# Fitting a helical minibinder to an actinomycete kinase

A surface rich in alanine, valine, leucine and methionine offers a binder few directional interactions, so recognition depends largely on matching its shape. Any polar groups nearby complicate the task, because they must keep their water or find new partners. The site considered here, on a kinase from Actinomycetes, poses this problem across a mostly helical face bordered by strand and loop.

The target sequence is: MLVVSGLPGVGKTAVATEIARRVGGVHLSVDPVEDALLACGLEPGWQLGVAAYEAVASMARANLALGRTVVVDAVNDSEAARGTWGRVAEPVTFVVLTCSDPVEHRRRLEGRWREFTRLLEPTWPMVCDRATSYAPWSGEYVEVDTCGLTVAEVCDRLGMRAPAAQRT

The starting binder, 71 residues in three helices, is: SEEEERFALLASAAAYVALALAIKLNPGPFSEEEIEKAREIFKEYVRKIGEEYGVNVDNYDFEKYFNKAMQ

All structures and binding outcomes described here are computational predictions, and none has been measured. Each variant is built from and compared with the reference, meaning the best design so far. Kinase residues are always introduced by the word "target", and all others belong to the binder.

## 1. L21V

Against the starting reference, L21V is predicted to make the design a poorer binder. L21, in helix 1, rests against target V33 and A36. Valine is shorter and branches closer to the backbone, so lost reach may matter here, but the variant yields no reliable bound structure in which to check this. The starting design remains the reference.

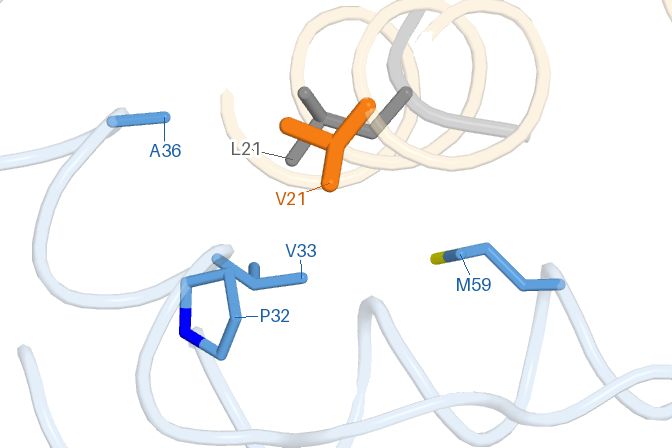
L21V near target P32, V33, A36 and M59, with the old side chain in gray, the new one in orange and target residues in blue. Each close-up shows one of several predicted models, with close polar atoms joined by dashes; only those that persist from model to model count as bonds in the text.

## 2. A11L+L21V

Comparing A11L+L21V with the reference, predicted binding gives a large advantage to the variant. In helix 1, A11 only grazes target A51, whereas L11 lies against target A51 and E54. V21 meets target P32 and V33, giving up target A36. Along the same helix, V17 gains target V33, L19 gains target M59 and L25 gains target L28, while A13 loses target L42, V17 loses target C40 and A18 loses target M59.

Since L21V alone is unfavorable, the gain points to A11L, whose longer side chain probably helps seat the helix. Both substitutions are carried forward in the new reference.

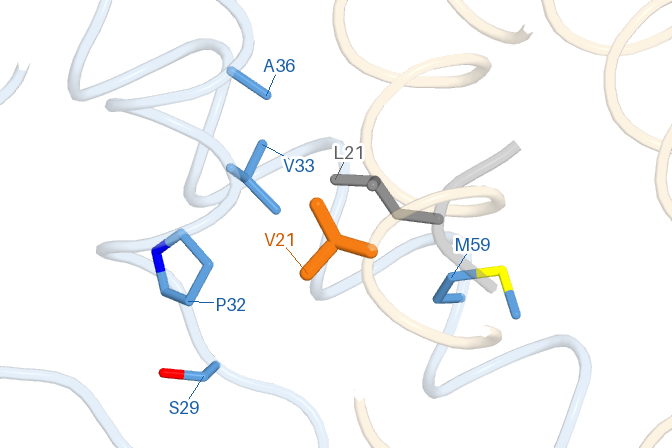
The L21V substitution of this pair, with target S29, P32, V33, A36 and M59.

## 3. A38L

Under A38L, binding to the target is predicted to be better. A38, in helix 2, makes no lasting contact, while leucine reaches target M59, A62 and L66. F30 also picks up target N63, and K37 meets target L66. The leucine probably covers a nonpolar patch that a methyl group leaves open. A38L joins the reference.

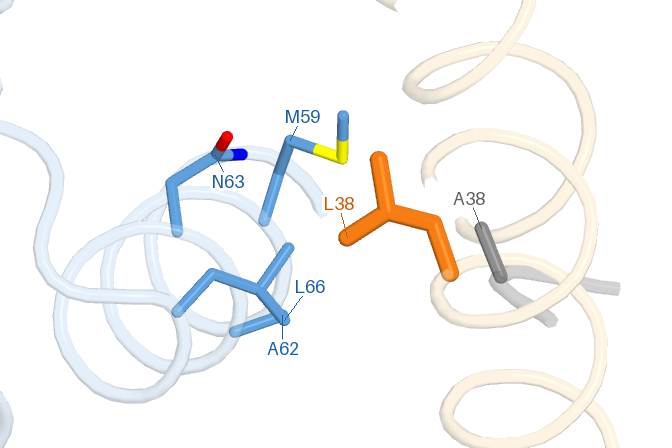
A38L with target M59, A62, N63 and L66.

## 4. E34D

With E34D, affinity for the target is expected to stay about the same. E34, in helix 2, forms a salt bridge with target R68, and aspartate preserves it despite being one methylene shorter. The long, flexible arginine can presumably absorb the difference. The reference keeps E34.

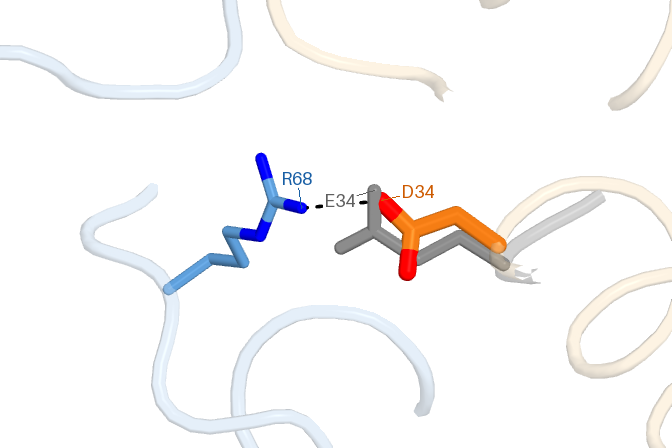
E34D beside target R68.

## 5. L11F

Against the reference, L11F is predicted to give a poorer binder. Leucine touches target A51 and E54, but phenylalanine keeps only the alanine. Farther away, A22 parts from target M59 and K37 from target L66. Together with variant 2, this suggests that position 11 needs more reach than alanine has but is less well served by a rigid, flat ring. L11 stays.

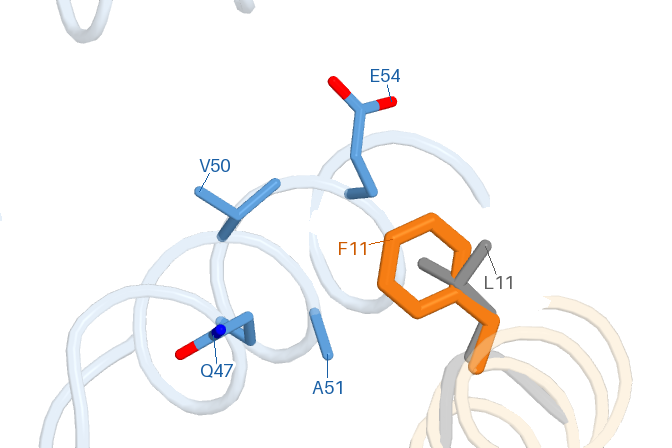
L11F with target Q47, V50, A51 and E54.

## 6. A13I

Between A13I and the reference, predicted binding is roughly a tie. A13, in helix 1, lies just within reach of target L37 and L42. Isoleucine makes fuller contact with target L42, and A18 gains target V33. The added packing brings no clear benefit, perhaps because position 13 is at the margin of the interface. The substitution is not kept.

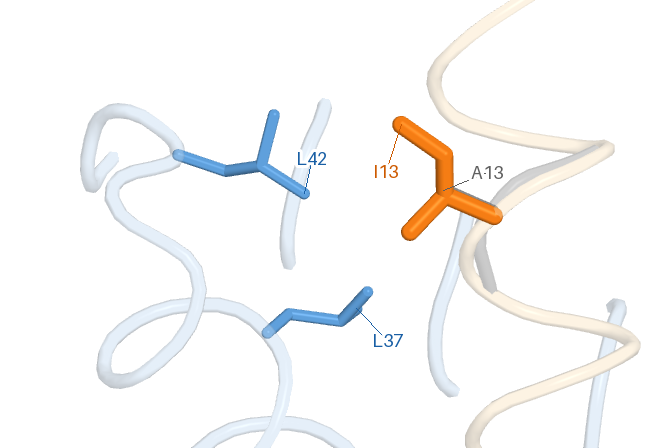
A13I beside target L37 and L42.

## 7. L10Y

Under L10Y, modelled binding is essentially unaffected. L10, in helix 1, sits against target L42, Q47 and A51. Tyrosine keeps the first two, exchanges target A51 for target L48, and hydrogen-bonds to the backbone of target E43. Target Q47 gains a hydrogen bond with R6 and a backbone hydrogen bond with E3, while F30 loses target N63. The new hydrogen bonds may do little more than replace those made with water. L10 is retained.

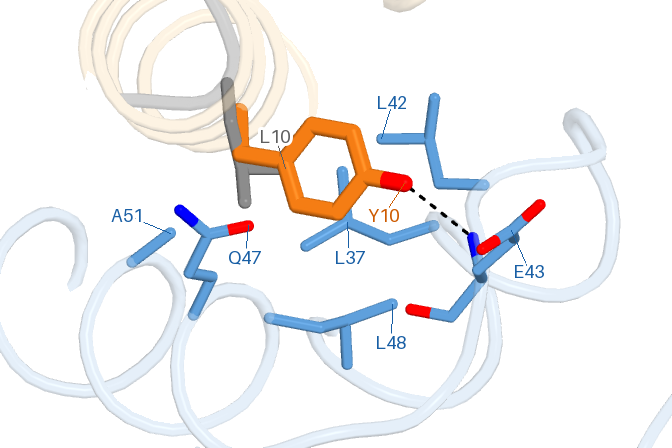
L10Y among target L37, L42, E43, Q47, L48 and A51.

## 8. V21F

With V21F, affinity is expected to fall sharply. Valine lies against target P32 and V33, whereas phenylalanine touches target P32 and A36. Both leucine and valine can reach target V33 from this position, so the ring may be too bulky to settle against the same spot. The reference keeps V21.

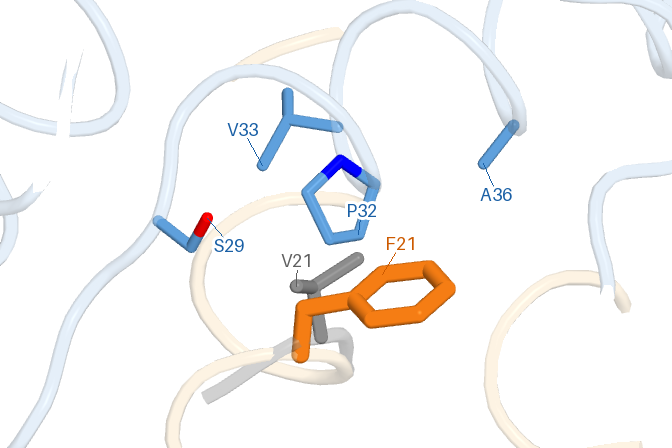
V21F with target S29, P32, V33 and A36.

## 9. A18F

Against the reference, A18F is predicted to give a far poorer binder. The methyl group of A18, in helix 1, meets target A55, and with phenylalanine no dependable binding arrangement emerges. Contact between two alanines implies closely spaced helices, which probably leave no room for an aromatic ring. A18 stays.

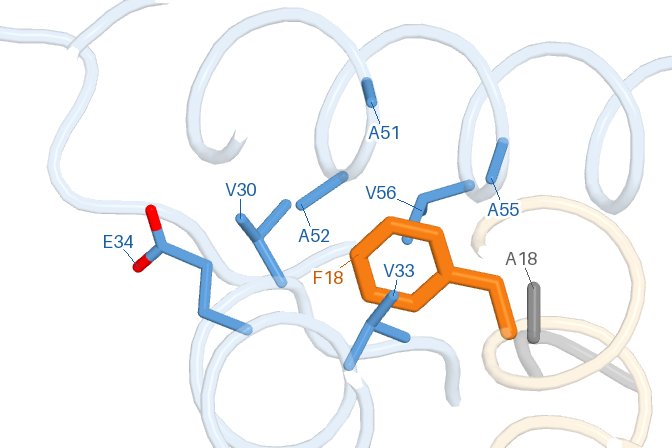
A18F laid onto the reference pose, among target V30, V33, E34, A51, A52, A55 and V56.

## 10. F42E

Comparing F42E with the reference, the advantage in predicted binding goes to the variant. F42, in helix 2, covers target S58 and M59. Glutamate still lies against the methionine and now hydrogen-bonds to the serine, while L38 gains target N63. This mixed patch seems to suit a side chain with a nonpolar stem and a polar tip, since the serine hydroxyl acquires a partner. F42E is carried forward.

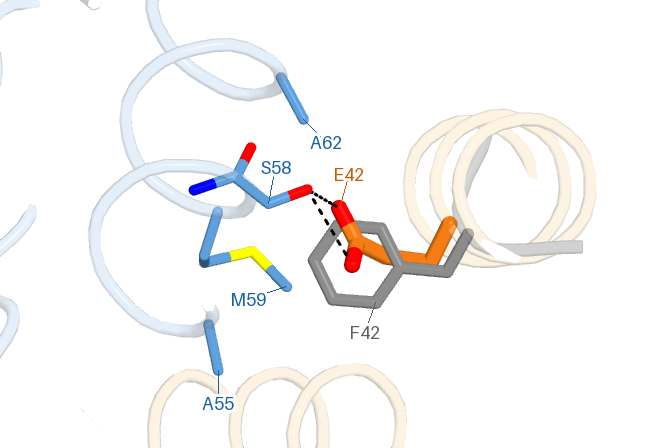
F42E with target A55, S58, M59 and A62.

## 11. A14V

Under A14V, binding is predicted to be much worse. A14, in helix 1, nestles against target L37 and A51. Valine keeps both and adds target A55, but V17 loses target V33. A plausible reading is that two extra methyl groups in a tight space prop the helix away from its best fit. The reference retains A14.

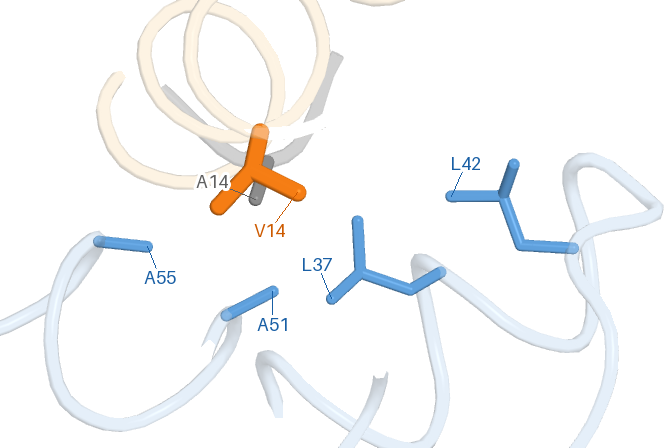
A14V among target L37, L42, A51 and A55.

## 12. K68P

With K68P, affinity is expected to drop steeply. K68, in helix 3, leans on target C40, whereas proline makes no persistent contact, and L38 also loses target N63. Proline lacks the amide hydrogen used in helical hydrogen bonding, so the cost may reflect a disturbed helix as well as the missing contact. K68 stays.

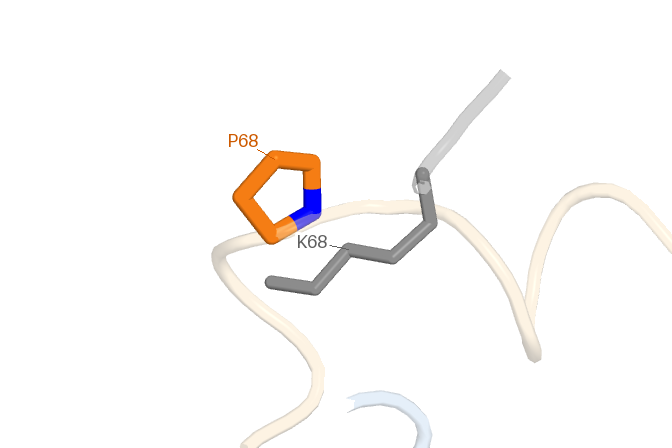
K68P, with the old binder laid onto the new pose and no target residue near enough to draw.

## 13. L38F

Against the reference, L38F is predicted to make a weaker binder. Phenylalanine touches the same residues as leucine, target M59, A62, N63 and L66. Elsewhere, L10 gains target L48 and A22 loses target M59. The local contacts do not explain the decline, although the results for alanine, leucine and phenylalanine suggest that an intermediate size fits best. L38 is retained.

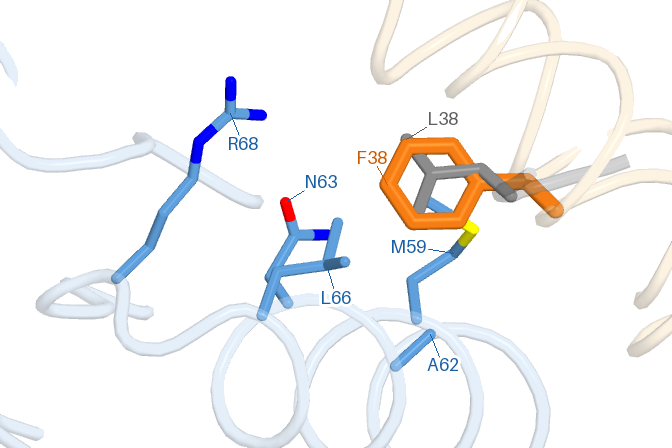
L38F with target M59, A62, N63, L66 and R68.

## 14. Y45F

Between Y45F and the reference, predicted binding strongly favors the reference. Y45, in helix 2, rests on target S58, and the phenylalanine variant cannot be placed on the target with confidence. Only a hydroxyl is removed, which suggests that a polar group matters here, though the packing contact of tyrosine does not account for so large an effect. Y45 stays.

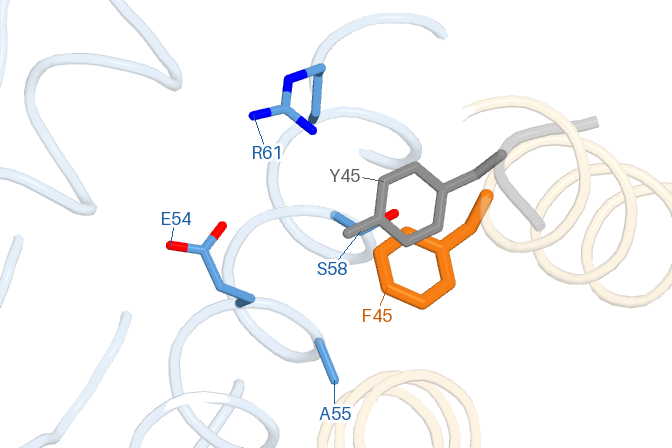
Y45F laid onto the reference pose, near target E54, A55, S58 and R61.

## 15. L19I

Under L19I, computed binding is about the same. L19, in helix 1, contacts target M59, which isoleucine only brushes. A22 also loses that methionine, while L25 gains target S29. These changes may offset one another, or close packing at position 19 may simply be dispensable. The reference keeps L19.

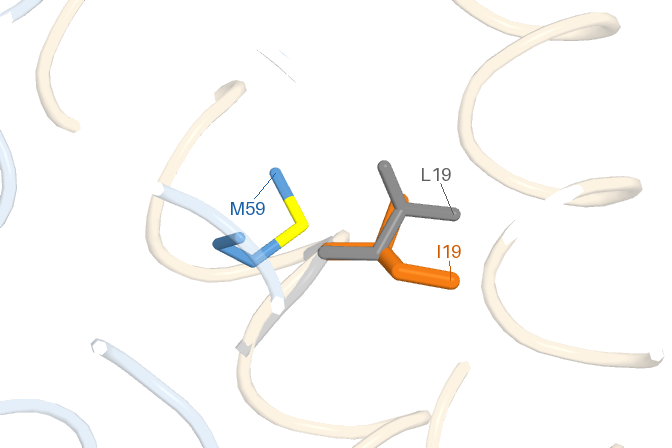
L19I beside target M59.

## 16. Y65V

With Y65V, affinity is expected to decrease. Y65, in helix 3, lies against target C40, which the much shorter valine scarcely reaches. L11 also loses target E54, and L38 loses target N63. A long side chain seems useful for spanning the gap between this helix and the target. Y65 is retained.

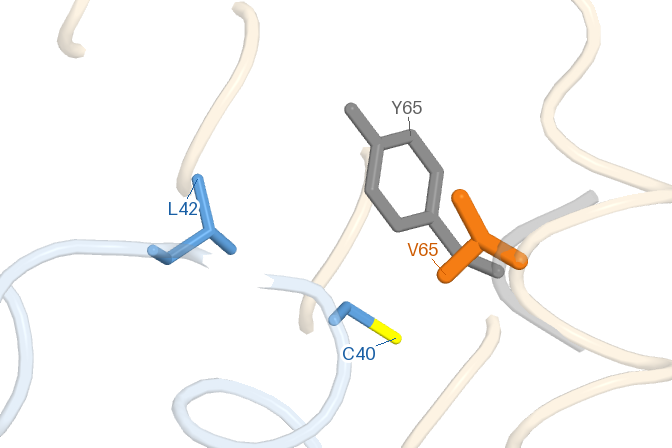
Y65V near target C40 and L42.

## 17. E34Q

Against the reference, E34Q is predicted to leave a far weaker binder. Glutamine has nearly the shape of glutamate but no charge, and the salt bridge to target R68 disappears with no stable contact in its place. The binder shifts, separating V17 from target V33, A22 from target M59 and L25 from target L28. Because aspartate is tolerated, charge appears to matter more here than length. E34 stays.

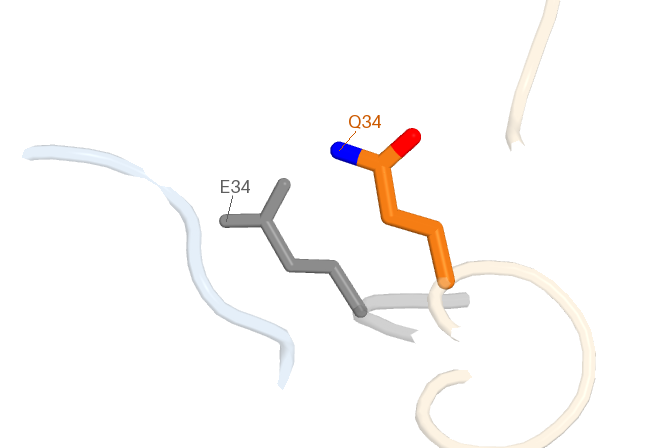
E34Q, with the old binder laid onto the new pose and no target residue close enough to show.

## 18. Y45T

Comparing Y45T with the reference, predicted binding comes out about even. Threonine replaces the packing of tyrosine against target S58 with a hydrogen bond to the same serine, and L25 gains target S29. Tyrosine and threonine share a hydroxyl that phenylalanine lacks, so that group probably counts for more than the ring. The reference keeps Y45.

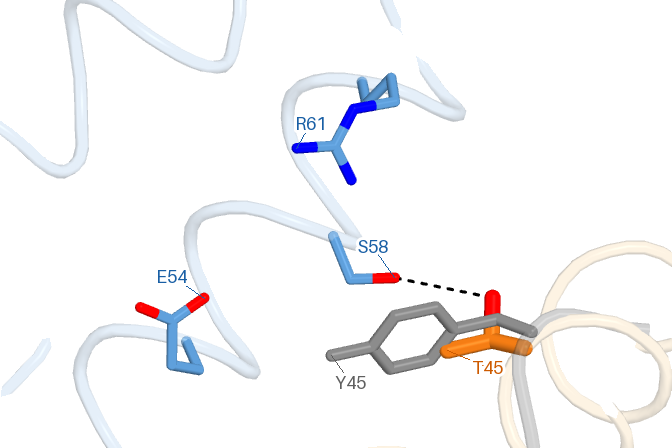
Y45T with target E54, S58 and R61.

## 19. N26V

Under N26V, binding is predicted to be worse. N26, in the loop after helix 1, lies against target V26 and H27 and hydrogen-bonds to the backbone of the latter. Valine has no polar side-chain atoms and makes only glancing contact with target H27, while L25 loses target L28. The asparagine probably fastens this loop to the target strand. N26 is retained.

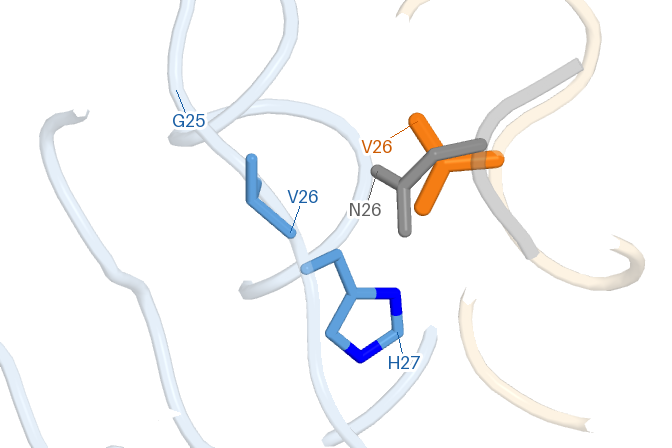
The binder's N26V substitution beside target G25, V26 and H27.

## What the target asks of a binder

The best design overall is variant 10, which carries A11L+L21V+A38L+F42E. It has a confidently modelled interface and is predicted to bind far better than the start.

Its sequence is: SEEEERFALLLSAAAYVALAVAIKLNPGPFSEEEIEKLREIEKEYVRKIGEEYGVNVDNYDFEKYFNKAMQ

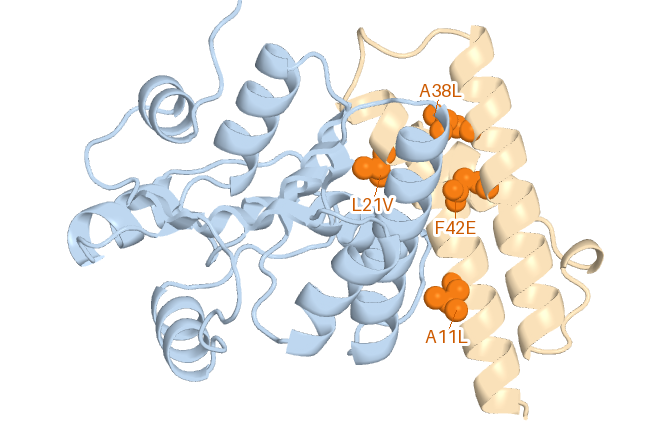
The whole final complex, with the target in pale blue, the binder in pale orange and side chains that differ from the start as orange spheres.

Along helix 1, the predictions favor a nonpolar face of carefully graded height. Alanine suits positions 14 and 18, opposite target L37, A51 and A55, and leucine suits position 11, opposite target A51 and E54. Position 21 is best kept aliphatic, with valine supported only in the company of L11. F7, L10 and V17 extend this face, and positions 10, 13 and 19 tolerate the alternatives tried.

On helix 2, they favor leucine at 38 for the patch around target M59, A62 and L66, and a negative charge at 34 for target R68. Near target S58, they favor glutamate at 42 and a hydroxyl-bearing residue at 45. At the edges, they favor N26 for the backbone of target H27, and Y65 and K68 against target C40.

They argue against phenylalanine at 11, 18, 21, 38 or 45, valine at 14, 26 or 65, a neutral amide at 34 and proline at 68. Overall, the predictions favor nonpolar side chains sized to the available space, with polar partners placed where the target presents a hydroxyl, a charge or exposed backbone.